This site posed a problem of mixed chemistry: charges of both signs lay close to hydrophobic side chains and exposed loop backbone. A binder had to cover the nonpolar surface while replacing the water it stripped from polar groups. The target was a bacterial SAP domain-containing protein, and the binder an antibody Fv. All structures and binding effects were computed rather than measured, and may be mistaken.

Target sequence: MHINDVRKIAKRMSINTYRMGKVEIIRAIQRAERNPECFGTDRVFVCGETGCLWRSDCETLVRNSRVA

Starting Fv: VH: QVQLQQSGAELMKPGASVKISCKATGYFFEYYSIEWVKQRPGHGLEWIGEILLYNDNTHYNEKFKGKATFTADKSSNTAYMQLSSLTSEDSAVYYCARKRGLSPGKLSYWGQGTSVTVSS VL: DIKMTQSPSSMYASLGERVTITCKASQDIENYLNWFQQKPGKSPKTLIYRADSLADGVPSRFSGSGSGQDYSLTISSLEYEDMGIYYCLQHGYSPKTFGSGTKLEIK

Predicted complex (target, then binder):
């Protein structure tokens, strides 16, 4: 998801996204929903939540962090 | 307020296909997944799978691959589940459901259920 | 698939009694556990999420506890309206799996 769309979702939740990166914004959204702040963790390799809006970004983030 | 309204009861013959609808109101349909659950008397609840409306990605419980197919029509805010090659084991009440949030799923909103009966 | 062993399968309890229902997962599910109530002829209703968090609009007599593989739902003082079937659901691993259910009856 493009960061501009992530910021629009965060704005609906009254989350101030000034100078925040996409990872920080998504975790802030998870916190505001009172959900686990699991985005960008190794849990993505076992997570079965195919209906998570953040799944593609989560997989990409963790895959890129593992490229050595 | 979030509401999920399902289509009415279906009486079907073995070998037929049926398509159950789930119309969503009261929220931005495209950001959430719709999940499907089967309930047979004496067998409890089974998770069939889900469709994420943002990108139409689907995921099926292996038990239901080839049996269930998910689609959606964003213009009418309606999700669909088609059941193919019906047998008596497909006789059940089927629910659509939605998570409360955008992240990993707490099923907070449930449709009223659709009864499917497959005659012998 | 993660097996959810729910017990008891049915129980009989008196008004005002403390009731406990348990679910055991075949592996650690990291508190990705929900509890549902289903009354006859109705859709399931979420009671507890994240193992111990009370869903909006659910009476405070309901509580959840546990971690790892072992989880419990407690009704502190049973009321007539609490009759129904209770299910746990793990959603930490695919496919999501339900417990077999506990039928709660009152006399």
């Amino acid at each position: 998801m493009h960061i501009n769309d992530v910021r629009k979702i965060a704005k609906r939740m009254s989350i101030n996204t000034y100078r925040m990166g996409k990872v920080e914004i998504i975790r802030a959204i998870q916190r505001a929903e009172r959900n686990p702040e699991c985005f960008g963790t190794d849990r993505v390799f076992v997570c079965g939540e195919t209906g998570c809006l953040w799944r593609s970004d989560c997989e990409t983030l963790v895959r890129n962090s593992r490229v050595a | 307020q979030v509401q999920l309204q399902q289509s009415g009861a279906e009486l079907m013959k073995p070998g037929a296909s049926v398509k159950i609808s789930c119309k969503a109101t009261g929220y931005f349909f495209e950001y959430y997944s719709i999940e499907w659950v089967k309930q047979r008397p004496g067998h409890g609840l089974e998770w069939i799978g889900e469709i994420l409306l943002y990108n139409d990605n689907t995921h099926y419980n292996e038990k239901f691959k080839g049996k269930a197919t998910f689609t959606a029509d964003k213009s009418s805010n309606t999700a669909y589940m088609q059941l193919s090659s019906l047998t008596s084991e497909d006789s059940a009440v089927y629910y659509c459901a939605r998570k409360r949030g955008l992240s990993p799923g707490k099923l907070s909103y449930w449709g009223q259920g659709t009864s499917v009966t497959v005659s012998s | 698939d993660i097996k959810m062993t729910q017990s008891p399968s049915s129980m009989y309890a008196s008004l005002g009694e403390r009731v406990t229902i348990t679910c055991k997962a075949s592996q650690d599910i990291e508190n990705y556990l929900n509890w549902f109530q289903q009354k006859p002829g109705k859709s399931p209703k979420t009671l507890i999420y994240r193992a111990d968090s009370l869903a909006d609009g659910v009476p405070s007599r309901f509580s959840g506890s546990g971690s790892g593989q072992d989880y419990s739902l407690t009704i502190s003082s049973l009321e007539y309206e609490d009759m129904g079937i209770y299910y746990c659901l793990q959603h930490g691993y695919s496919p999501k799996t339900f417990g077999s259910g506990t039928k709660l009856e009152i006399k």

Numbering runs sequentially along each chain. H: and L: mark the binder's heavy and light chains, and target residues have no prefix. Each mutant was compared with the template, the best design up to that point.

## Mutant 1: H:31 and H:50

The mutations were Y to V at H:31 and E to Q at H:50. The tyrosine had rested on I9 and L53, while the glutamate had hydrogen-bonded to T50 and the G51 backbone, near the like-charged E49. With both engineered in, the target was predicted to find the binder an essentially unchanged partner. Valine kept only L53, and glutamine shed the charge but lost the T50 bond. Relief of repulsion may have offset the lost contacts.

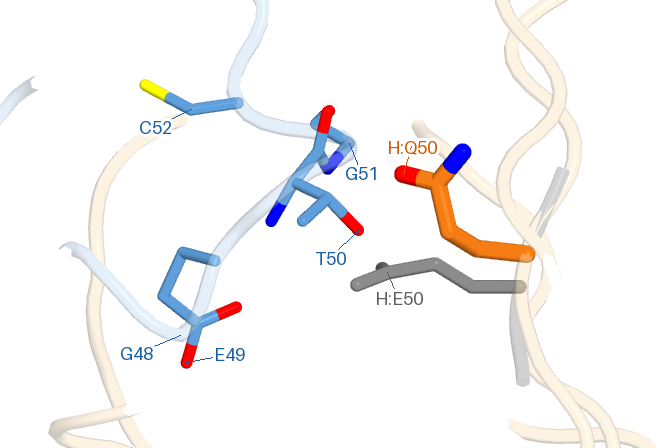
E to Q at H:50 beside E49, T50 and G51, with the old side chain gray, the new one orange and target residues blue. Each close-up shows one of several predicted models, with close polar atoms joined by dashes; the description keeps to bonds found in a majority of the models.

## Mutant 2: H:33 and L:93

S to L at H:33 accompanied Y to T at L:93. Serine had lain against G51, and tyrosine against V46. For this variant, the predicted strength of binding shrank. Leucine still met G51, but threonine only grazed V46, and the backbone bond between H:L102 and L53 disappeared. Crowding at G51 or thinner cover of V46 could have been responsible.

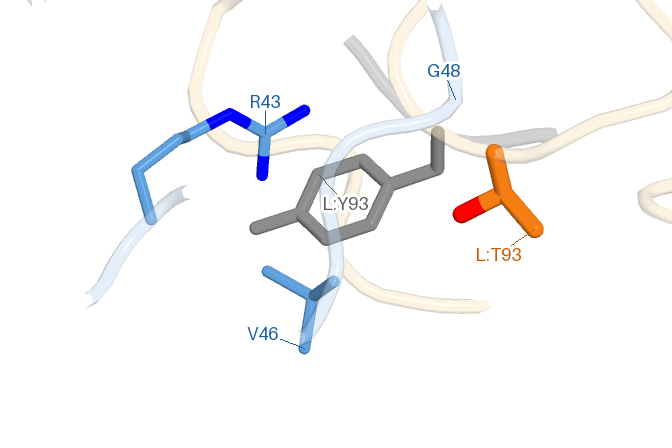
Y to T at L:93, with R43, V46 and G48.

## Mutant 3: H:54 and L:32

Y became F at H:54, where it had touched M1 and L53. Y became Q at L:32, where it had leaned on P36 and R43 and hydrogen-bonded to the latter. In the model, the pair disfavored complex formation. Phenylalanine preserved its contacts, whereas glutamine scarcely reached R43, making the light-chain mutation the likelier cause.

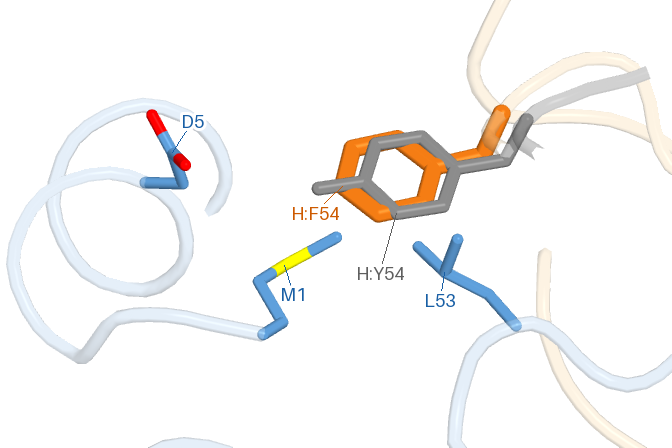
Y to F at H:54, with M1, D5 and L53.

## Mutant 4: H:101 and L:93

G to T at H:101 was combined with Y to R at L:93. Glycine had only brushed E33 and N35, and tyrosine had covered V46. The target was predicted to find this mutant a tighter partner, and it became the template. Threonine settled against E33 and hydrogen-bonded to N35. Arginine retained V46, presumably through its long aliphatic stem. Either mutation might have supplied the gain.

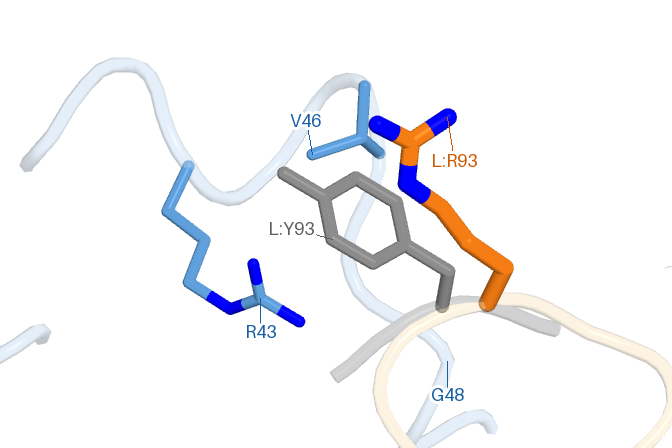
Y to R at L:93, with R43, V46 and G48.

## Mutant 5: H:27 and H:104

Y to T at H:27 replaced a residue without steady target contact, and P to S at H:104 replaced one lying against E49. The computed strength of binding grew, and both mutations were carried forward. Threonine hydrogen-bonded to R12. Serine stayed against E49 and formed a backbone hydrogen bond with N35, plausibly because it has the amide hydrogen that proline lacks.

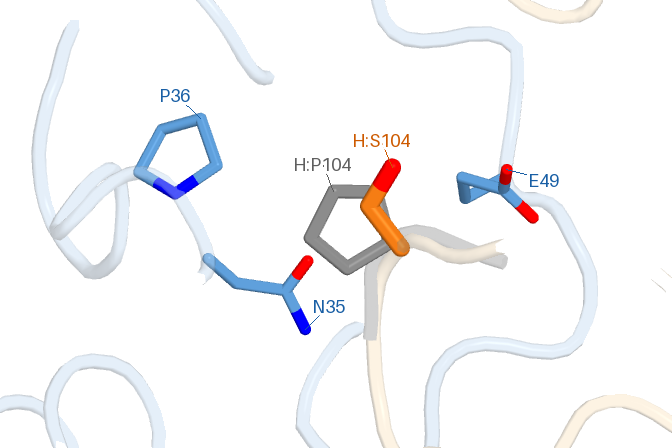
P to S at H:104, with N35, P36 and E49.

## Mutant 6: H:101 and H:106

T to G at H:101 removed the side chain that had engaged E33 and N35, while K to P at H:106 altered a residue with no lasting target contact. The pair was predicted to favor complex formation and entered the template. Neither new residue made firm contact, but H:R100 now bonded to the E33 backbone, despite approaching the like-charged R34. Proline may have stiffened the CDR-H3 loop in a useful shape. The threonine was evidently dispensable in this setting.

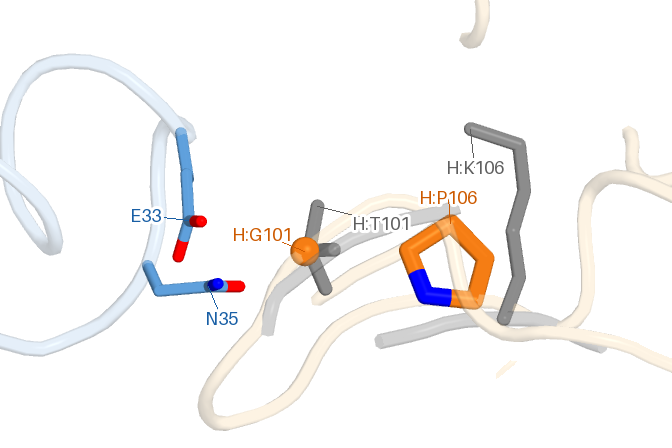
T to G at H:101 and K to P at H:106, with E33 and N35.

## Mutant 7: H:33 and L:92

S to L at H:33, facing G51, was paired with G to H at L:92, whose backbone had bonded to R43 and G48. The target was expected to find this mutant a looser partner. Histidine kept those bonds and added another to R43, but H:E50 no longer rested on G51, and H:L102 lost its packing on E33 and its backbone bond to L53. The bulk at H:33 may have displaced neighboring loops.

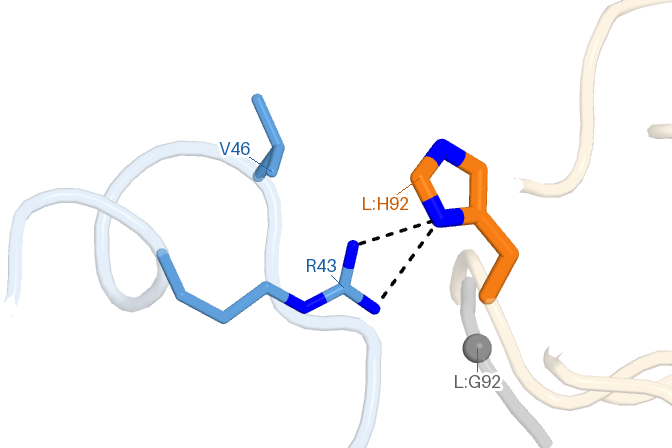
G to H at L:92, with R43 and V46.

## Mutant 8: H:52 and H:104

The mutations were L to V at H:52 and S to H at H:104. Leucine had contacted L53, and serine, in the current template, had bonded to both N35 and E49. Modelled binding strength fell. Valine touched G51 instead of L53, and histidine kept the backbone bond to N35 but lost the bond to E49. Either loss could have mattered.

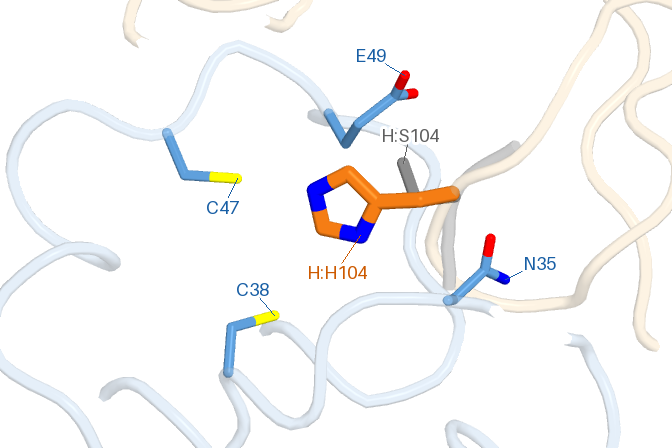
S to H at H:104, with N35, C38, C47 and E49.

## Mutant 9: H:27 and H:28

T to Y at H:27 came with F to M at H:28. Threonine had bonded to R12, and phenylalanine had lain across I9 and R12. The pair likely left complex formation about unaffected. Tyrosine made no steady contact, and methionine met only R12. This tolerance suggested that H:104 had contributed more than H:27 to the predicted gain in mutant 5.

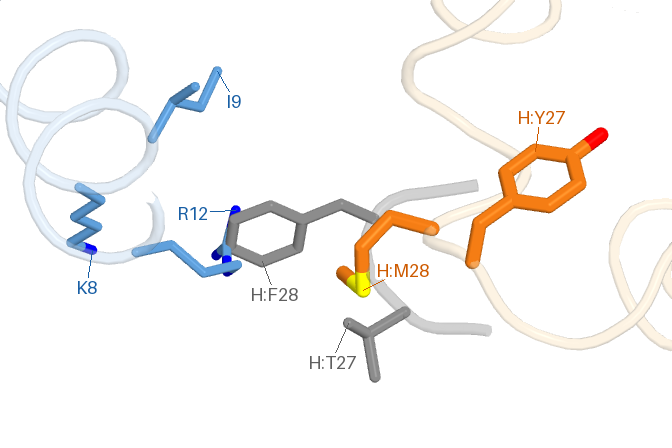
F to M at H:28 and T to Y at H:27, with K8, I9 and R12.

## Mutant 10: H:104 and L:32

S to P at H:104 and Y to F at L:32 each removed a hydroxyl. Serine had bonded to N35 and E49, and tyrosine had bonded to R43 and touched P36. The model made this a looser partner for the target. Both new residues still packed, proline on C38 and E49 and phenylalanine on R43, but their hydrogen bonds were gone, as was that of H:G105 to N35. Packing alone apparently could not satisfy these polar groups.

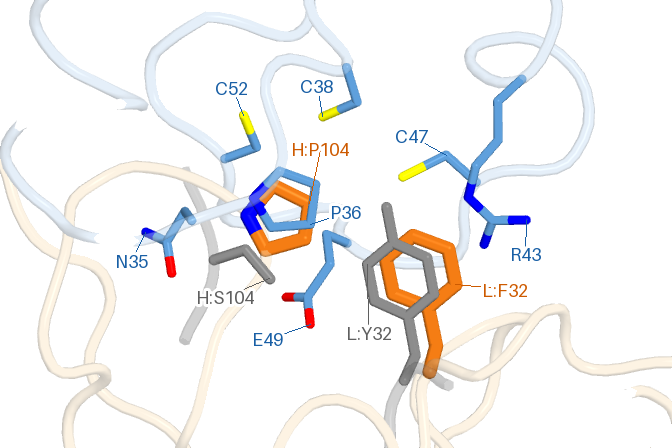
S to P at H:104 and Y to F at L:32, with N35, P36, R43 and E49.

## Mutant 11: H:33 and L:94

S to L at H:33 was joined by S to D at L:94. The serines had contacted G51 and G48, respectively. Predicted binding strength declined. Aspartate found no steady partner, and H:E50 and H:L102 suffered the same losses as in mutant 7. Every mutant with leucine at H:33 had fared worse, implicating its size, although it was never tested alone.

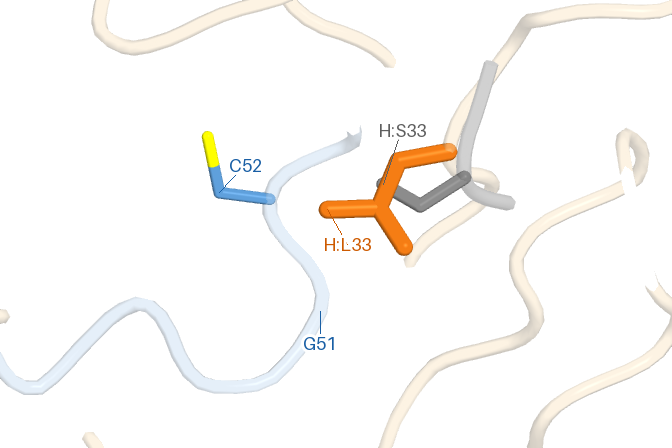
S to L at H:33, with G51 and C52.

## Mutant 12: H:35 and H:50

E to R at H:35 and E to H at H:50 replaced the acids near E49, the second of which had bonded to T50 and G51. The pair was predicted to disfavor complex formation strongly. Arginine did form a salt bridge with E49 and histidine bonded to T50, but the bonds from H:50 to G51 and from H:S104 to E49 vanished. These contacts hardly explained so large a decline. Arginine may have crowded a site where H:K99 and L:K96 already supplied positive charge.

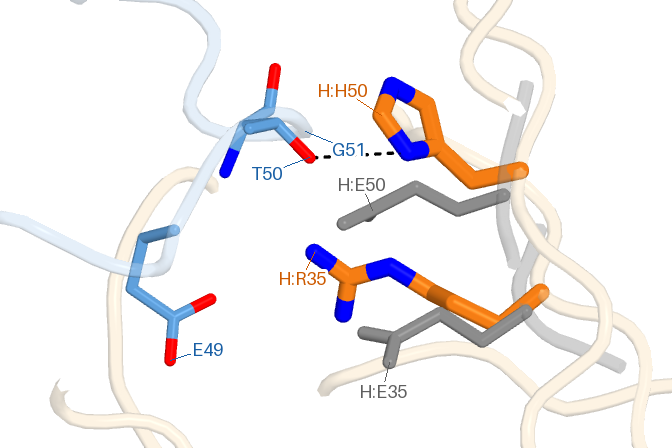
E to H at H:50 and E to R at H:35, with E49, T50 and G51.

## Mutant 13: H:104 and L:94

S to L at H:104 replaced a hydrogen-bonding partner of N35 and E49, and S to I at L:94 replaced a contact with G48. The target was predicted to hold this mutant more loosely. Isoleucine reached T50 as well, and leucine kept the backbone bond to N35, but the E49 bond and the H:G105 bond to N35 were lost. As with histidine, a larger residue at H:104 seemed to fit poorly.

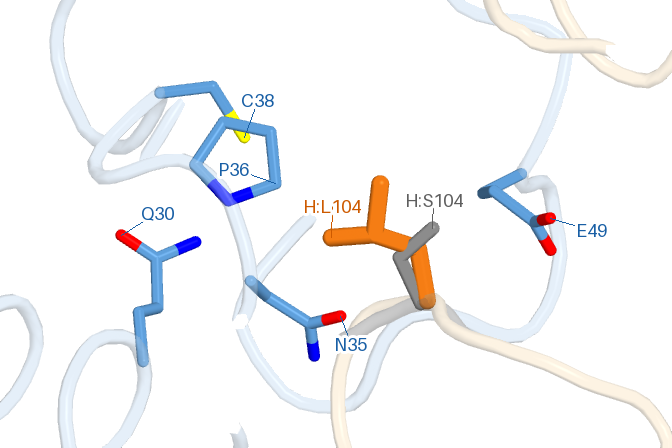
S to L at H:104, with Q30, N35, P36, C38 and E49.

## Mutant 14: H:27 and H:28

T to Y at H:27, a hydrogen-bonding partner of R12, was combined with F to T at H:28, which had covered I9 and R12. The computed strength of binding persisted at about the same level. Tyrosine again lacked a steady contact, while the new threonine took over the bond to R12. This helix apparently accepted several arrangements.

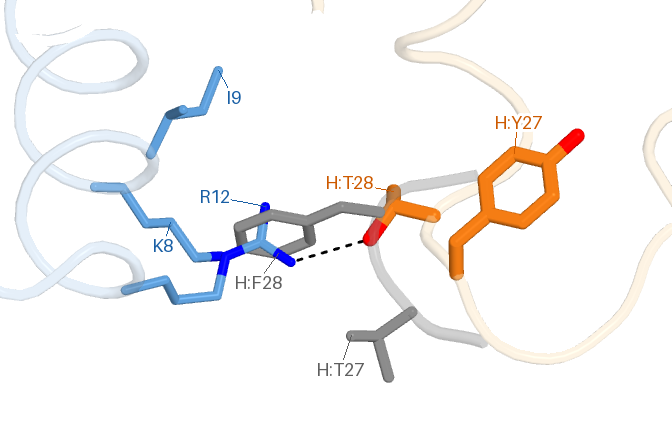
F to T at H:28 and T to Y at H:27, with K8, I9 and R12.

## Mutant 15: H:31 and H:54

The mutations were Y to K at H:31 and Y to L at H:54. Both tyrosines had touched M1 and L53, and the first also I9. In the prediction, complex formation was essentially unaffected. Lysine still lay against I9 and L53, while leucine only skimmed M1 and L53. Neither ring appeared essential.

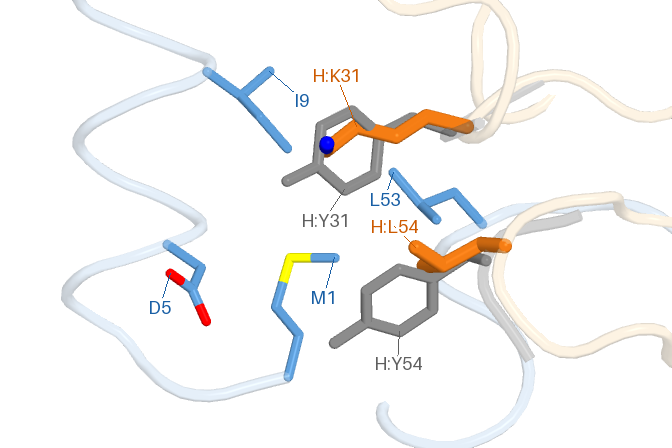
Y to K at H:31 and Y to L at H:54, with M1, D5, I9 and L53.

## What the site asked of a binder

Mutant 6 was the best design, predicted to bind far better than the starting Fv, with a confidently modelled interface. It carried Y to T at H:27, P to S at H:104, K to P at H:106 and Y to R at L:93.

Final Fv: VH: QVQLQQSGAELMKPGASVKISCKATGTFFEYYSIEWVKQRPGHGLEWIGEILLYNDNTHYNEKFKGKATFTADKSSNTAYMQLSSLTSEDSAVYYCARKRGLSSGPLSYWGQGTSVTVSS VL: DIKMTQSPSSMYASLGERVTITCKASQDIENYLNWFQQKPGKSPKTLIYRADSLADGVPSRFSGSGSGQDYSLTISSLEYEDMGIYYCLQHGRSPKTFGSGTKLEIK

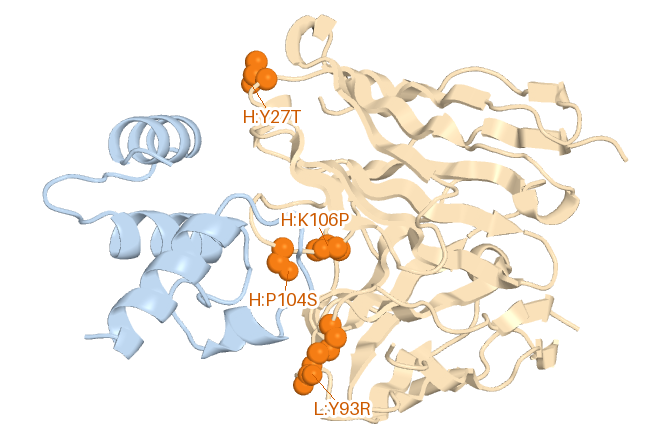
The final complex, with the target pale blue, the binder pale orange and side chains that differ from the start as orange spheres.

The predictions favored a close polar fit around the target's loops. E49 was held by the lysines H:K99 and L:K96 and by hydrogen bonds from L:H91 and H:S104. Position H:104 appeared to need a small residue able to bond to both E49 and N35, within a CDR-H3 that also engaged E33 and L53. R43 was best served by tyrosine at L:32, alongside the salt bridge from L:E30, and V46 by a long side chain at L:93. Positions H:27, H:28, H:31 and H:54 were more permissive.

With the caution that mutations always came in pairs, the predictions favored keeping serine at H:33 and L:94 and leucine at H:52. They argued against bulk facing G51, proline or large residues at H:104, loss of the L:Y32 hydroxyl, and above all arginine at H:35 combined with histidine at H:50.